# Fitting a nanobody to a gene transfer agent protein

How does one binder satisfy a surface that is positive in some places, negative in others and oily in between? This site on a gene transfer agent family protein from Novosphingobium poses that problem, with arginines and glutamates bordering helices that expose nonpolar side chains and glycine backbone.

Target sequence: METRINRLFAGEERAFWLPMSRVIAFEREAGCSIFALFYALGENLGAAESGDMVLIGASDARLKQCHSLISNALIGAGESEQEARDLIQTYCFPARPAIHDAALAFQILRAAIYGIQLPEGSKKKADDATLSPS

Starting nanobody: DVQLVESGGGVVQPGGSLRLSCVASGYDVVDLLTGWYRQAPGKEREKVAHIGLTGRPYYADSAKGRFTISRDESKNTVYLQMNSLRPEDTAAYYCRALDFLEDAEYWGQGTLVTVSS

Here is the predicted structure of the unmutated complex.
């Protein structure tokens, strides 16, 4: 199980990770728990596809929560505070629709809360133990 | 790479049932919005149902009360249970995954459902 995730952000594959020091910093900055943000983002993203208007970040605090989470995860994975700040400022809302920030924050939180299953340890193993098409 | 493989389509009589499966690879079904669309001959493709990231289902009006969407995270699979099938449900059914992060969507190849006597 991995609590670290790699995703395309700001034009390249970047690592995101929330060690406990970054969770503490996030919760102090955002005024909400990682669990509360995770649930809210999951519900908002699911509803958005149905055509319902669920405003992610209806207050500055909620969009700030997504940006704070992403920033802390960049720092946790090795970015400096200044670089993380610059990346958020340059590539997150309003440079792109806020739903992309919400989607990234959600996936970072899912990895932190539930973990990500890696392929069978360090070895690729054939998931084609059954019949393989040609 | 993201791949979606549908199965479970076939020919059934009116009032019958089918269960469609969409096996996903290249992503975890809890990270992308996954759902079912259909296209009948001569009609535009339309949403049938999707499952939200928390597992909450969403249905088009034509599906409510007859169809059930679910997922099995351990098999990375999304299901559509279709009951009380009618001739107007005849269509090609497609699995779709929506990635808000990459602003991308992925489609399966489709599975044909025919409801006829």
């Amino acid at each position: 199980m991995e609590t670290r995730i790699n995703r395309l952000f700001a034009g390249e594959e970047r690592a995101f990770w929330l060690p406990m020091s970054r969770v503490i910093a996030f919760e102090r900055e955002a005024g909400c728990s990682i669990f509360a943000l995770f649930y809210a983002l999951g519900e908002n993203l699911g509803a958005a596809e149905s055509g319902d208007m669920v405003l992610i970040g209806a207050s500055d605090a909620r969009l700030k929560q997504c940006h704070s989470l992403i920033s802390n995860a960049l720092i946790g994975a090795g970015e400096s505070e200044q670089e993380a700040r610059d990346l958020i400022q340059t590539y997150c809302f309003p440079a792109r629709p806020a739903i992309h920030d919400a989607a990234l924050a959600f996936q970072i939180l899912r990895a932190a809360i539930y973990g990500i299953q890696l392929p069978e340890g360090s070895k690729k193993k054939a998931d084609d133990a059954t019949l393989s098409p040609s | 790479d993201v791949q979606l493989v549908e199965s479970g389509g076939g020919v059934v009589q009116p009032g019958g049932s089918l269960r469609l499966s969409c096996v996903a690879s290249g992503y975890d079904v809890v990270d992308l919005l996954t759902g079912w669309y259909r296209q009948a001959p001569g009609k535009e493709r339309e949403k049938v149902a999707h499952i939200g990231l928390t597992g909450r289902p969403y249905y088009a009006d034509s599906a409510k009360g007859r169809f059930t969407i679910s997922r099995d995270e351990s098999k990375n699979t999304v299901y559509l249970q279709m009951n009380s099938l009618r001739p107007e449900d005849t269509a090609a059914y497609y699995c779709r995954a929506l990635d808000f992060l990459e602003d991308a969507e992925y489609w399966g190849q489709g599975t044909l459902v025919t409801v006829s006597s």

All structures and binding effects here come from computation, with nothing measured. Numbering runs sequentially along each chain, without an antibody scheme. Each variant is compared with the parent sequence, the best design up to that point. Mutated residues always belong to the nanobody, and the residues they touch belong to the target.

## The loops and their charged partners

What happens with Tyr58Phe, Arg96Ile and Leu101Ile? In the parent, Tyr58 rests on Gly46 and Ala47, Arg96 forms a salt bridge with Glu49, and Leu101 lies against Arg7 and Leu104. Predicted binding is weaker, and no reliable pose emerges. Isoleucine cannot replace the salt bridge, which is one possible cause among the three changes.

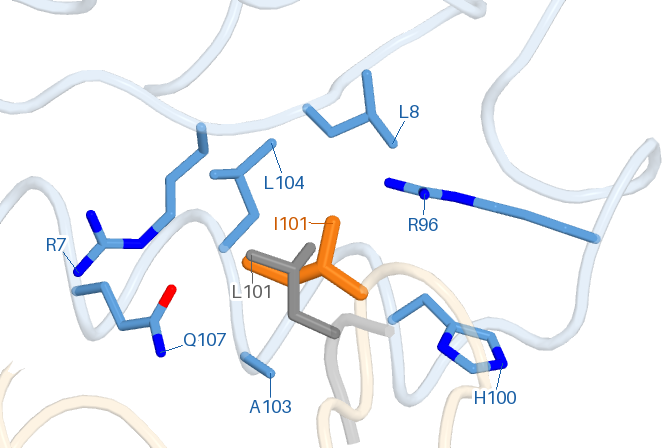
Leu101Ile near Arg7, His100 and Leu104, with the old side chain gray, the new one orange and target residues blue. Here and below, any dashes link polar atoms that lie close in one sampled model; only those that persist from model to model count as bonds in the text.

How about Asp28Ser, Val30Thr and Phe100Tyr? Asp28 pairs with Arg110 and Val30 leans on it, while Phe100 meets Leu45 and Ile99 and hydrogen bonds through its backbone to the target's His100. This variant is less likely to bind, by the model, and its placement is uncertain. Losing a charge or bringing a hydroxyl to a nonpolar patch could each be costly.

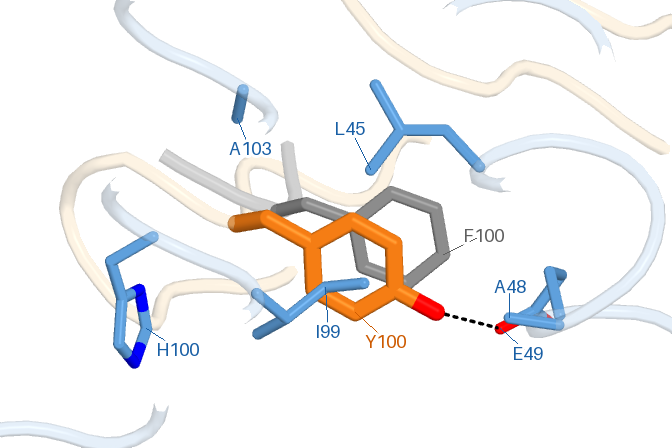
Phe100Tyr beside the target's Leu45, Ile99 and His100.

## CDR2 and CDR1 along the helices

Does Leu53Met alone make a difference, where leucine packs against Leu45 and Phe106? Predicted binding is stronger. Methionine keeps both partners and also reaches Gly42, although the nanobody's Tyr37 loses its hydrogen bond to Glu49. A flexible, unbranched chain probably fits the shallow space over the glycine better. Met53 joins the parent sequence.

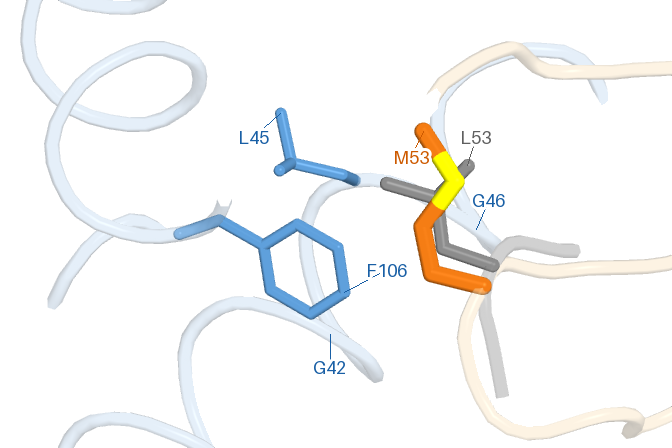
Leu53Met among the target's Gly42, Leu45 and Phe106.

What follows from Asp28Ser, Leu32Tyr and Leu98Ser? Asp28 holds its salt bridge to Arg110, Leu32 has no lasting target contact, and Leu98 touches Glu49. The combination is predicted to impair binding greatly. With no dependable pose to inspect, the missing charge is one suspect, and altered loop shape is another.

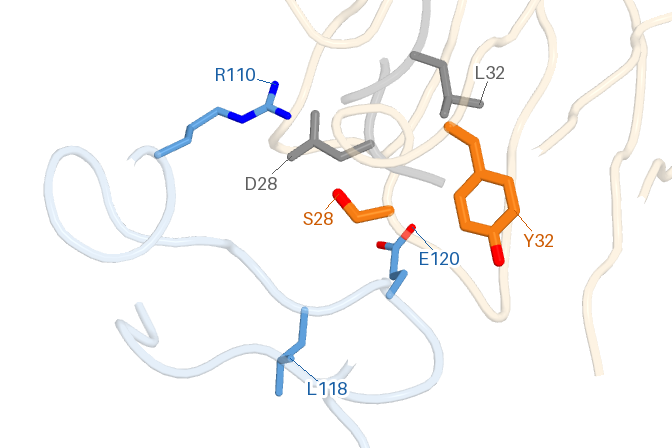
Asp28Ser and Leu32Tyr, shown with the target's Arg110.

Where do Asp31Thr and Glu102Val lead? Asp31 bridges Arg7 and Arg110 and touches Gln107, whereas Glu102 makes no steady contact in this parent. The variant is more likely to bind, by the model, and both mutations carry forward. Thr31 packs against Gln107 and Arg110, Val102 meets Leu8, and Asp28 packs less against Arg110. The new nonpolar contact may help, but the contacts do not fully explain a gain despite lost salt bridges.

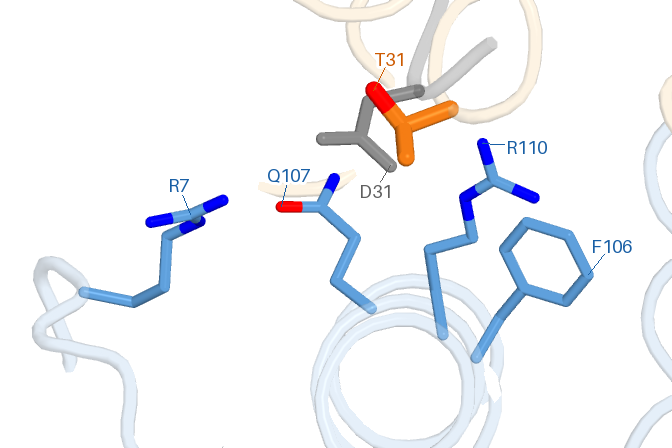
Asp31Thr with the target's Arg7, Gln107 and Arg110.

What if Val30Ser and Thr54Ile accompany the reversal Thr31Asp? Val30 touches Arg110, Thr31 touches Gln107 and Arg110, and Thr54 lies on Tyr39, Gly42 and Glu43, hydrogen bonding to the last. Together they are predicted to improve binding, making this the new parent. Ser30 stays against Arg110, Asp31 regains its salt bridges, and Ile54 covers Phe38, Tyr39, Gly42 and Phe106. Restored charge pairing and wider nonpolar packing may both contribute.

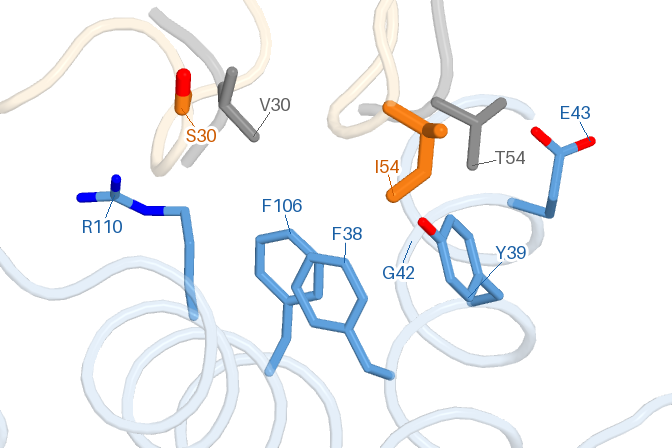
Thr54Ile and Val30Ser with the target's Phe38, Tyr39, Phe106 and Arg110.

How do the reversals Met53Leu and Ile54Thr fare? Met53 covers Gly42, Leu45 and Phe106, next to Ile54 on the aromatic patch. Predicted binding becomes weaker. Leu53 no longer reaches Gly42, and Thr54 gives up the aromatic rings while recovering its hydrogen bond to Glu43. This suggests that nonpolar coverage is worth more here than that bond.

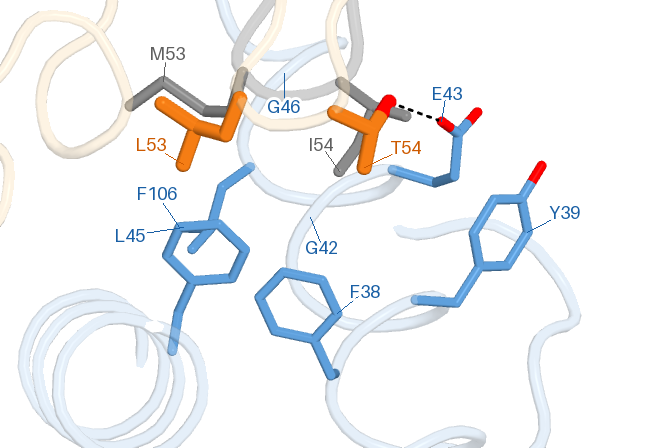
Ile54Thr and Met53Leu near the target's Phe38, Tyr39, Gly42 and Phe106.

Does Asp28Glu matter, lengthening the acid that pairs with Arg110? Predicted binding is essentially unchanged, so the parent keeps aspartate. Glutamate preserves the salt bridge and adds a hydrogen bond to the backbone of Gln117. The cost of ordering a more flexible side chain may offset that addition.

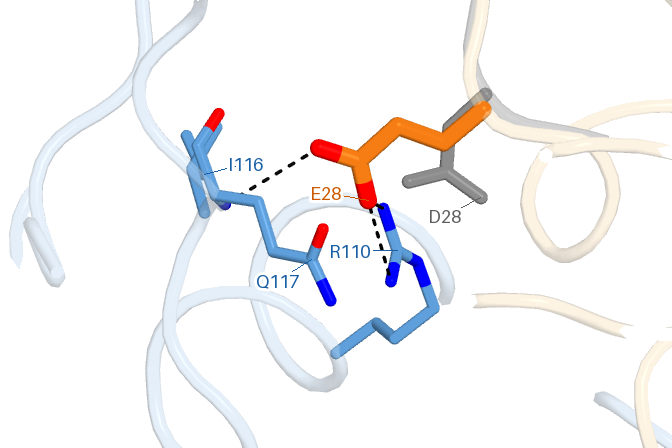
Asp28Glu beside the target's Arg110, Ile116 and Gln117.

## Across the middle of the site

What comes of Asp31Glu, Tyr58Leu and Phe100Val? Asp31 bridges Arg7 and Arg110, Tyr58 covers Gly46, Ala47 and Ser50, and Phe100 packs against Leu45, Ala48 and Ile99. The model finds this variant much less likely to bind and cannot place it reliably. Smaller side chains may leave gaps where the rings sat, and the longer acid may fit poorly.

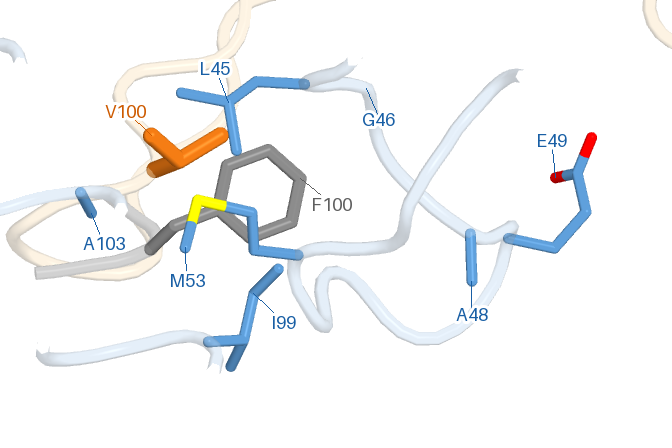
Phe100Val near the target's Leu45, Ala48 and Ile99.

And Asp31His, Leu98Val and Phe100Ile? These replace the acid between the arginines, the leucine on Glu49 and the ring on Leu45, Ala48 and Ile99. Predicted binding is far weaker. His31 hydrogen bonds to Arg7 but makes no salt bridges, Val98 loses steady contact, and Ile100 touches Leu45, Ile99 and Ala103. Arg110 gains the nanobody's Ser30 and Glu73 as partners but loses Asp28, and Asp103 leaves the target's His100. The new interactions apparently fail to repay the losses.

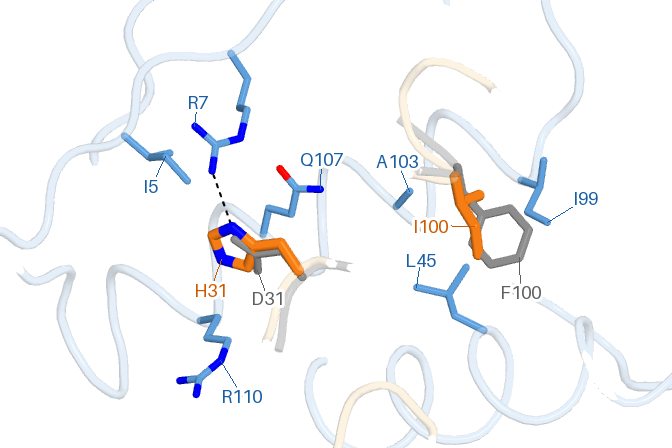
Phe100Ile and Asp31His with the target's Arg7, Leu45, Ile99 and Arg110.

What is the effect of Gly52Arg, Tyr58Glu and Leu101Val? Gly52 grazes Gly46, Tyr58 lies over Gly46, Ala47 and Ser50, and Leu101 meets Arg7 and Leu104, with a backbone hydrogen bond to His100. They are predicted to impair binding severely, leaving no trustworthy pose. Arginine may crowd the helix, while glutamate and valine offer less nonpolar surface than the residues they replace.

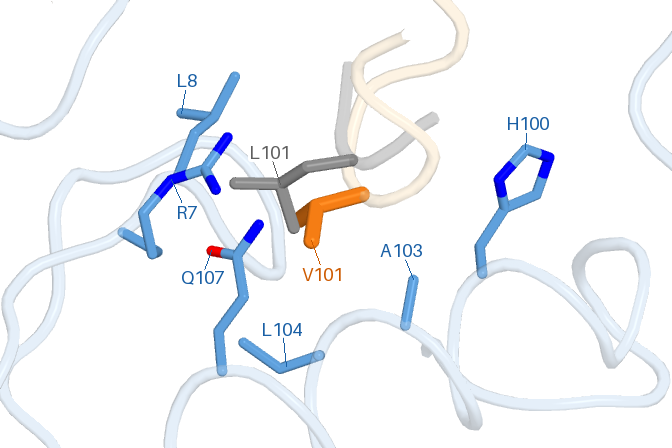
Leu101Val near the target's Arg7, His100 and Leu104.

How does the site respond to Asp31His, Leu33Tyr and Tyr58Gln? Asp31 pairs with both arginines, Leu33 touches Gly46 and Glu49, and Tyr58 also covers Gly46. Binding is much less likely, by the model, and the pose is unresolved. Lost charge pairing and reshaped packing around Gly46 are both plausible causes.

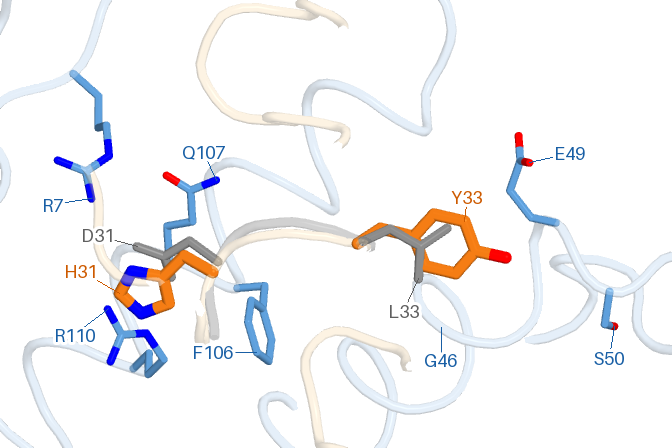
Leu33Tyr and Asp31His laid onto the parent's pose, with the target's Arg7, Gly46, Glu49 and Arg110.

What if Tyr58Trp and Phe100Ile change the ring over Gly46 and Ala47 and the ring against Leu45 and Ile99? Predicted binding is much weaker, with no convincing pose. Both replacements are hydrophobic, so shape may matter as much as oiliness, though either mutation could be responsible.

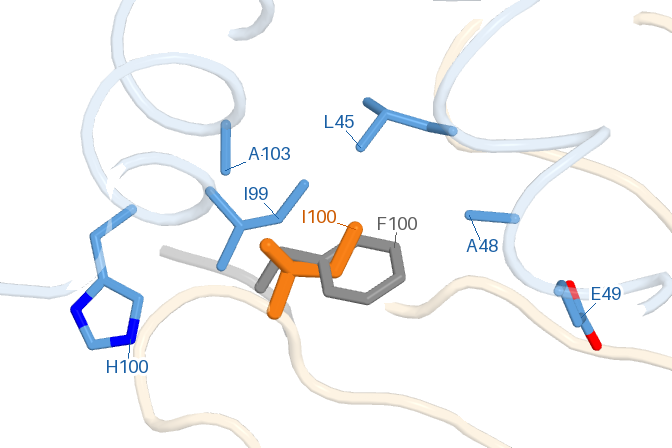
Phe100Ile beside the target's Leu45, Ala48 and Ile99.

What do Gly26Thr, Met53Thr and Leu101Lys do? Gly26 has no stable contact, Met53 spans Gly42, Leu45 and Phe106, and Leu101 rests on Arg7 and Leu104. The model predicts a large impairment of binding and settles on no clear pose. Threonine may be too short and polar for its patch, and lysine could be repelled by Arg7.

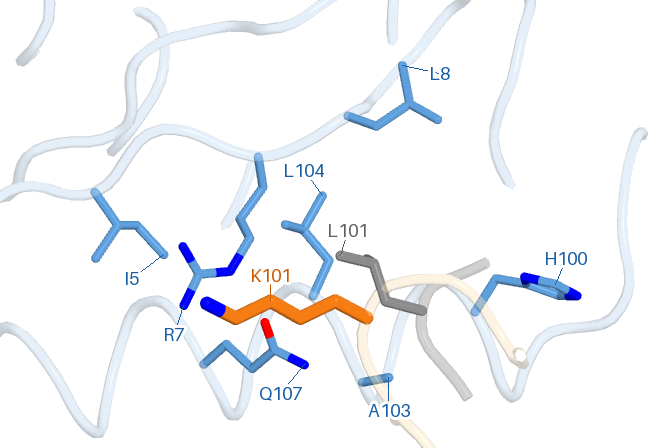
Leu101Lys laid onto the parent's pose, near the target's Arg7 and Leu104.

How about Ser30Tyr with Met53Ile, where serine touches Arg110 and methionine lies on Gly42, Leu45 and Phe106? This variant is far less likely to bind, by the model, and its position is uncertain. Tyrosine may crowd Arg110, or isoleucine, branching close to the backbone, may not lie as methionine does.

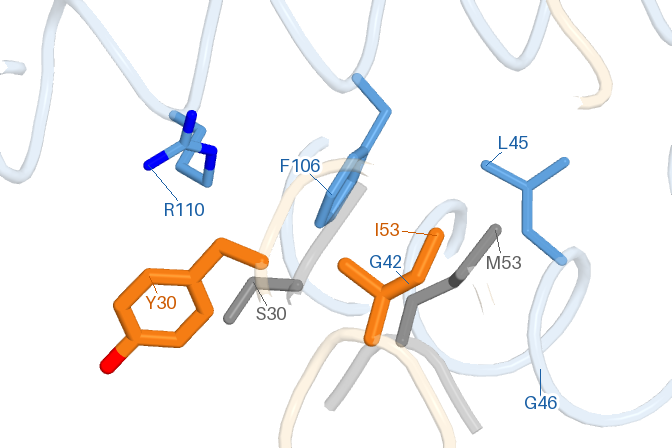
Met53Ile and Ser30Tyr with the target's Gly42, Leu45, Phe106 and Arg110.

## CDR3 and the target's strand

What happens when Asp28Glu comes with Leu101Tyr and Val102Tyr? Asp28 pairs with Arg110, Leu101 packs on Arg7 and Leu104, and Val102 only brushes Leu8 and His100. Predicted binding is stronger, and this becomes the parent sequence. In a shifted pose, Tyr101 lies against Arg7, His100 and Leu104, Tyr102 meets Arg7, Leu8 and Lys125, and both hydrogen bond to the backbone of Leu8. Glu28 keeps the salt bridge and reaches Ile116 and the Gln117 backbone. Since Asp28Glu alone was neutral, the tyrosines probably supply the gain by combining broad packing with hydrogen bonding.

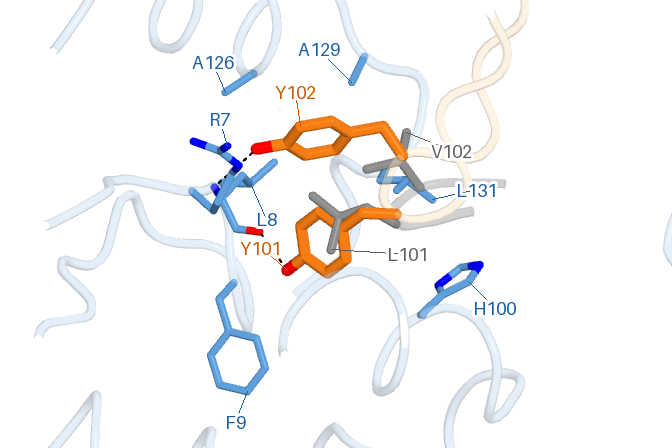
Leu101Tyr and Val102Tyr beside the target's Arg7, Leu8 and His100.

What about Tyr101Ser, Tyr102Thr and Asp103Ser? The tyrosines engage Arg7 and Leu8, while Asp103 makes glancing contact with His100. Predicted binding is far weaker. The pose moves, with Ser101 touching Ala103 and Thr102 skimming His100. Ser103 hydrogen bonds to His100, and the nanobody's Asp99 to Gln107, but these residues no longer hold the strand. Small hydroxyl-bearing side chains apparently cannot stand in for the rings.

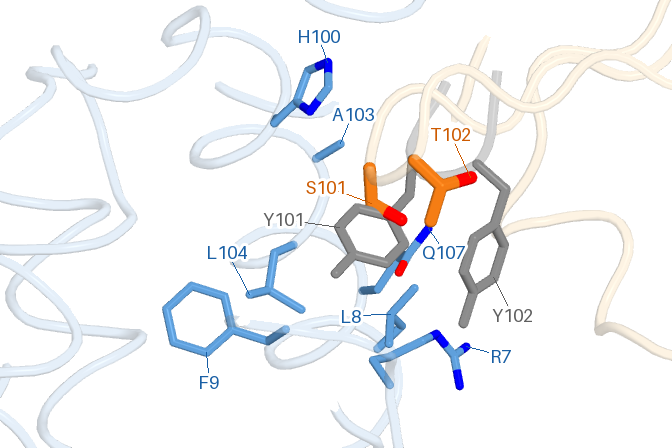
Tyr101Ser and Tyr102Thr near the target's Arg7, Leu8 and His100.

## The interface as a whole

The best design carries Asp28Glu, Val30Ser, Leu53Met, Thr54Ile, Leu101Tyr and Glu102Tyr relative to the start. Its predicted binding is far stronger than the starting nanobody's, although confidence in the modelled interface is only moderate.

Final nanobody: DVQLVESGGGVVQPGGSLRLSCVASGYEVSDLLTGWYRQAPGKEREKVAHIGMIGRPYYADSAKGRFTISRDESKNTVYLQMNSLRPEDTAAYYCRALDFYYDAEYWGQGTLVTVSS

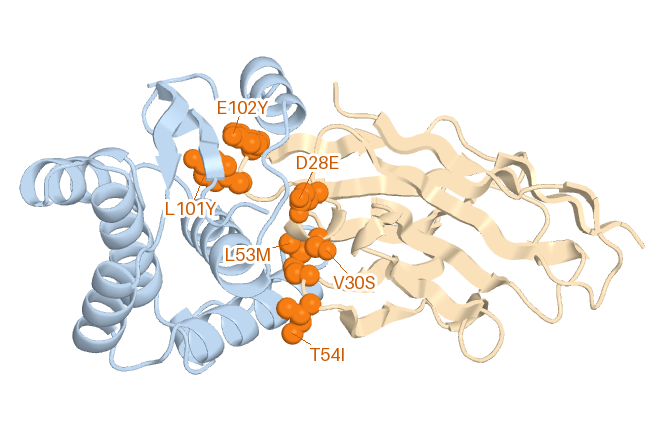
The final complex, with the target pale blue, the nanobody pale orange and side chains that differ from the start as orange spheres.

So what does this target want? The predictions favor flexible methionine at nanobody position 53, across the target's Gly42, Leu45 and Phe106, with nonpolar isoleucine at 54 against Phe38 and Tyr39. They favor tyrosines at 101 and 102, which pack on Arg7 and hydrogen bond to the Leu8 backbone. An acid of either length at 28 suits Arg110. Aspartate at 31 pairs with both Arg7 and Arg110, though threonine there also appears in an improved variant. The nanobody's Lys47 and Arg56 complement the target's Glu49 and Glu43, but are never varied.

The predictions also favor keeping the nanobody's Tyr58 over Gly46 and Ala47, and its Phe100 against Leu45 and Ile99. Every variant replacing either fares worse, though always with other mutations present. With the same caution, they argue against short or branched replacements at 53, histidine at 31, bulk at 30 or 52, and small or positive side chains at 101. Overall, they favor closely fitted nonpolar and aromatic packing, bordered by matching charges.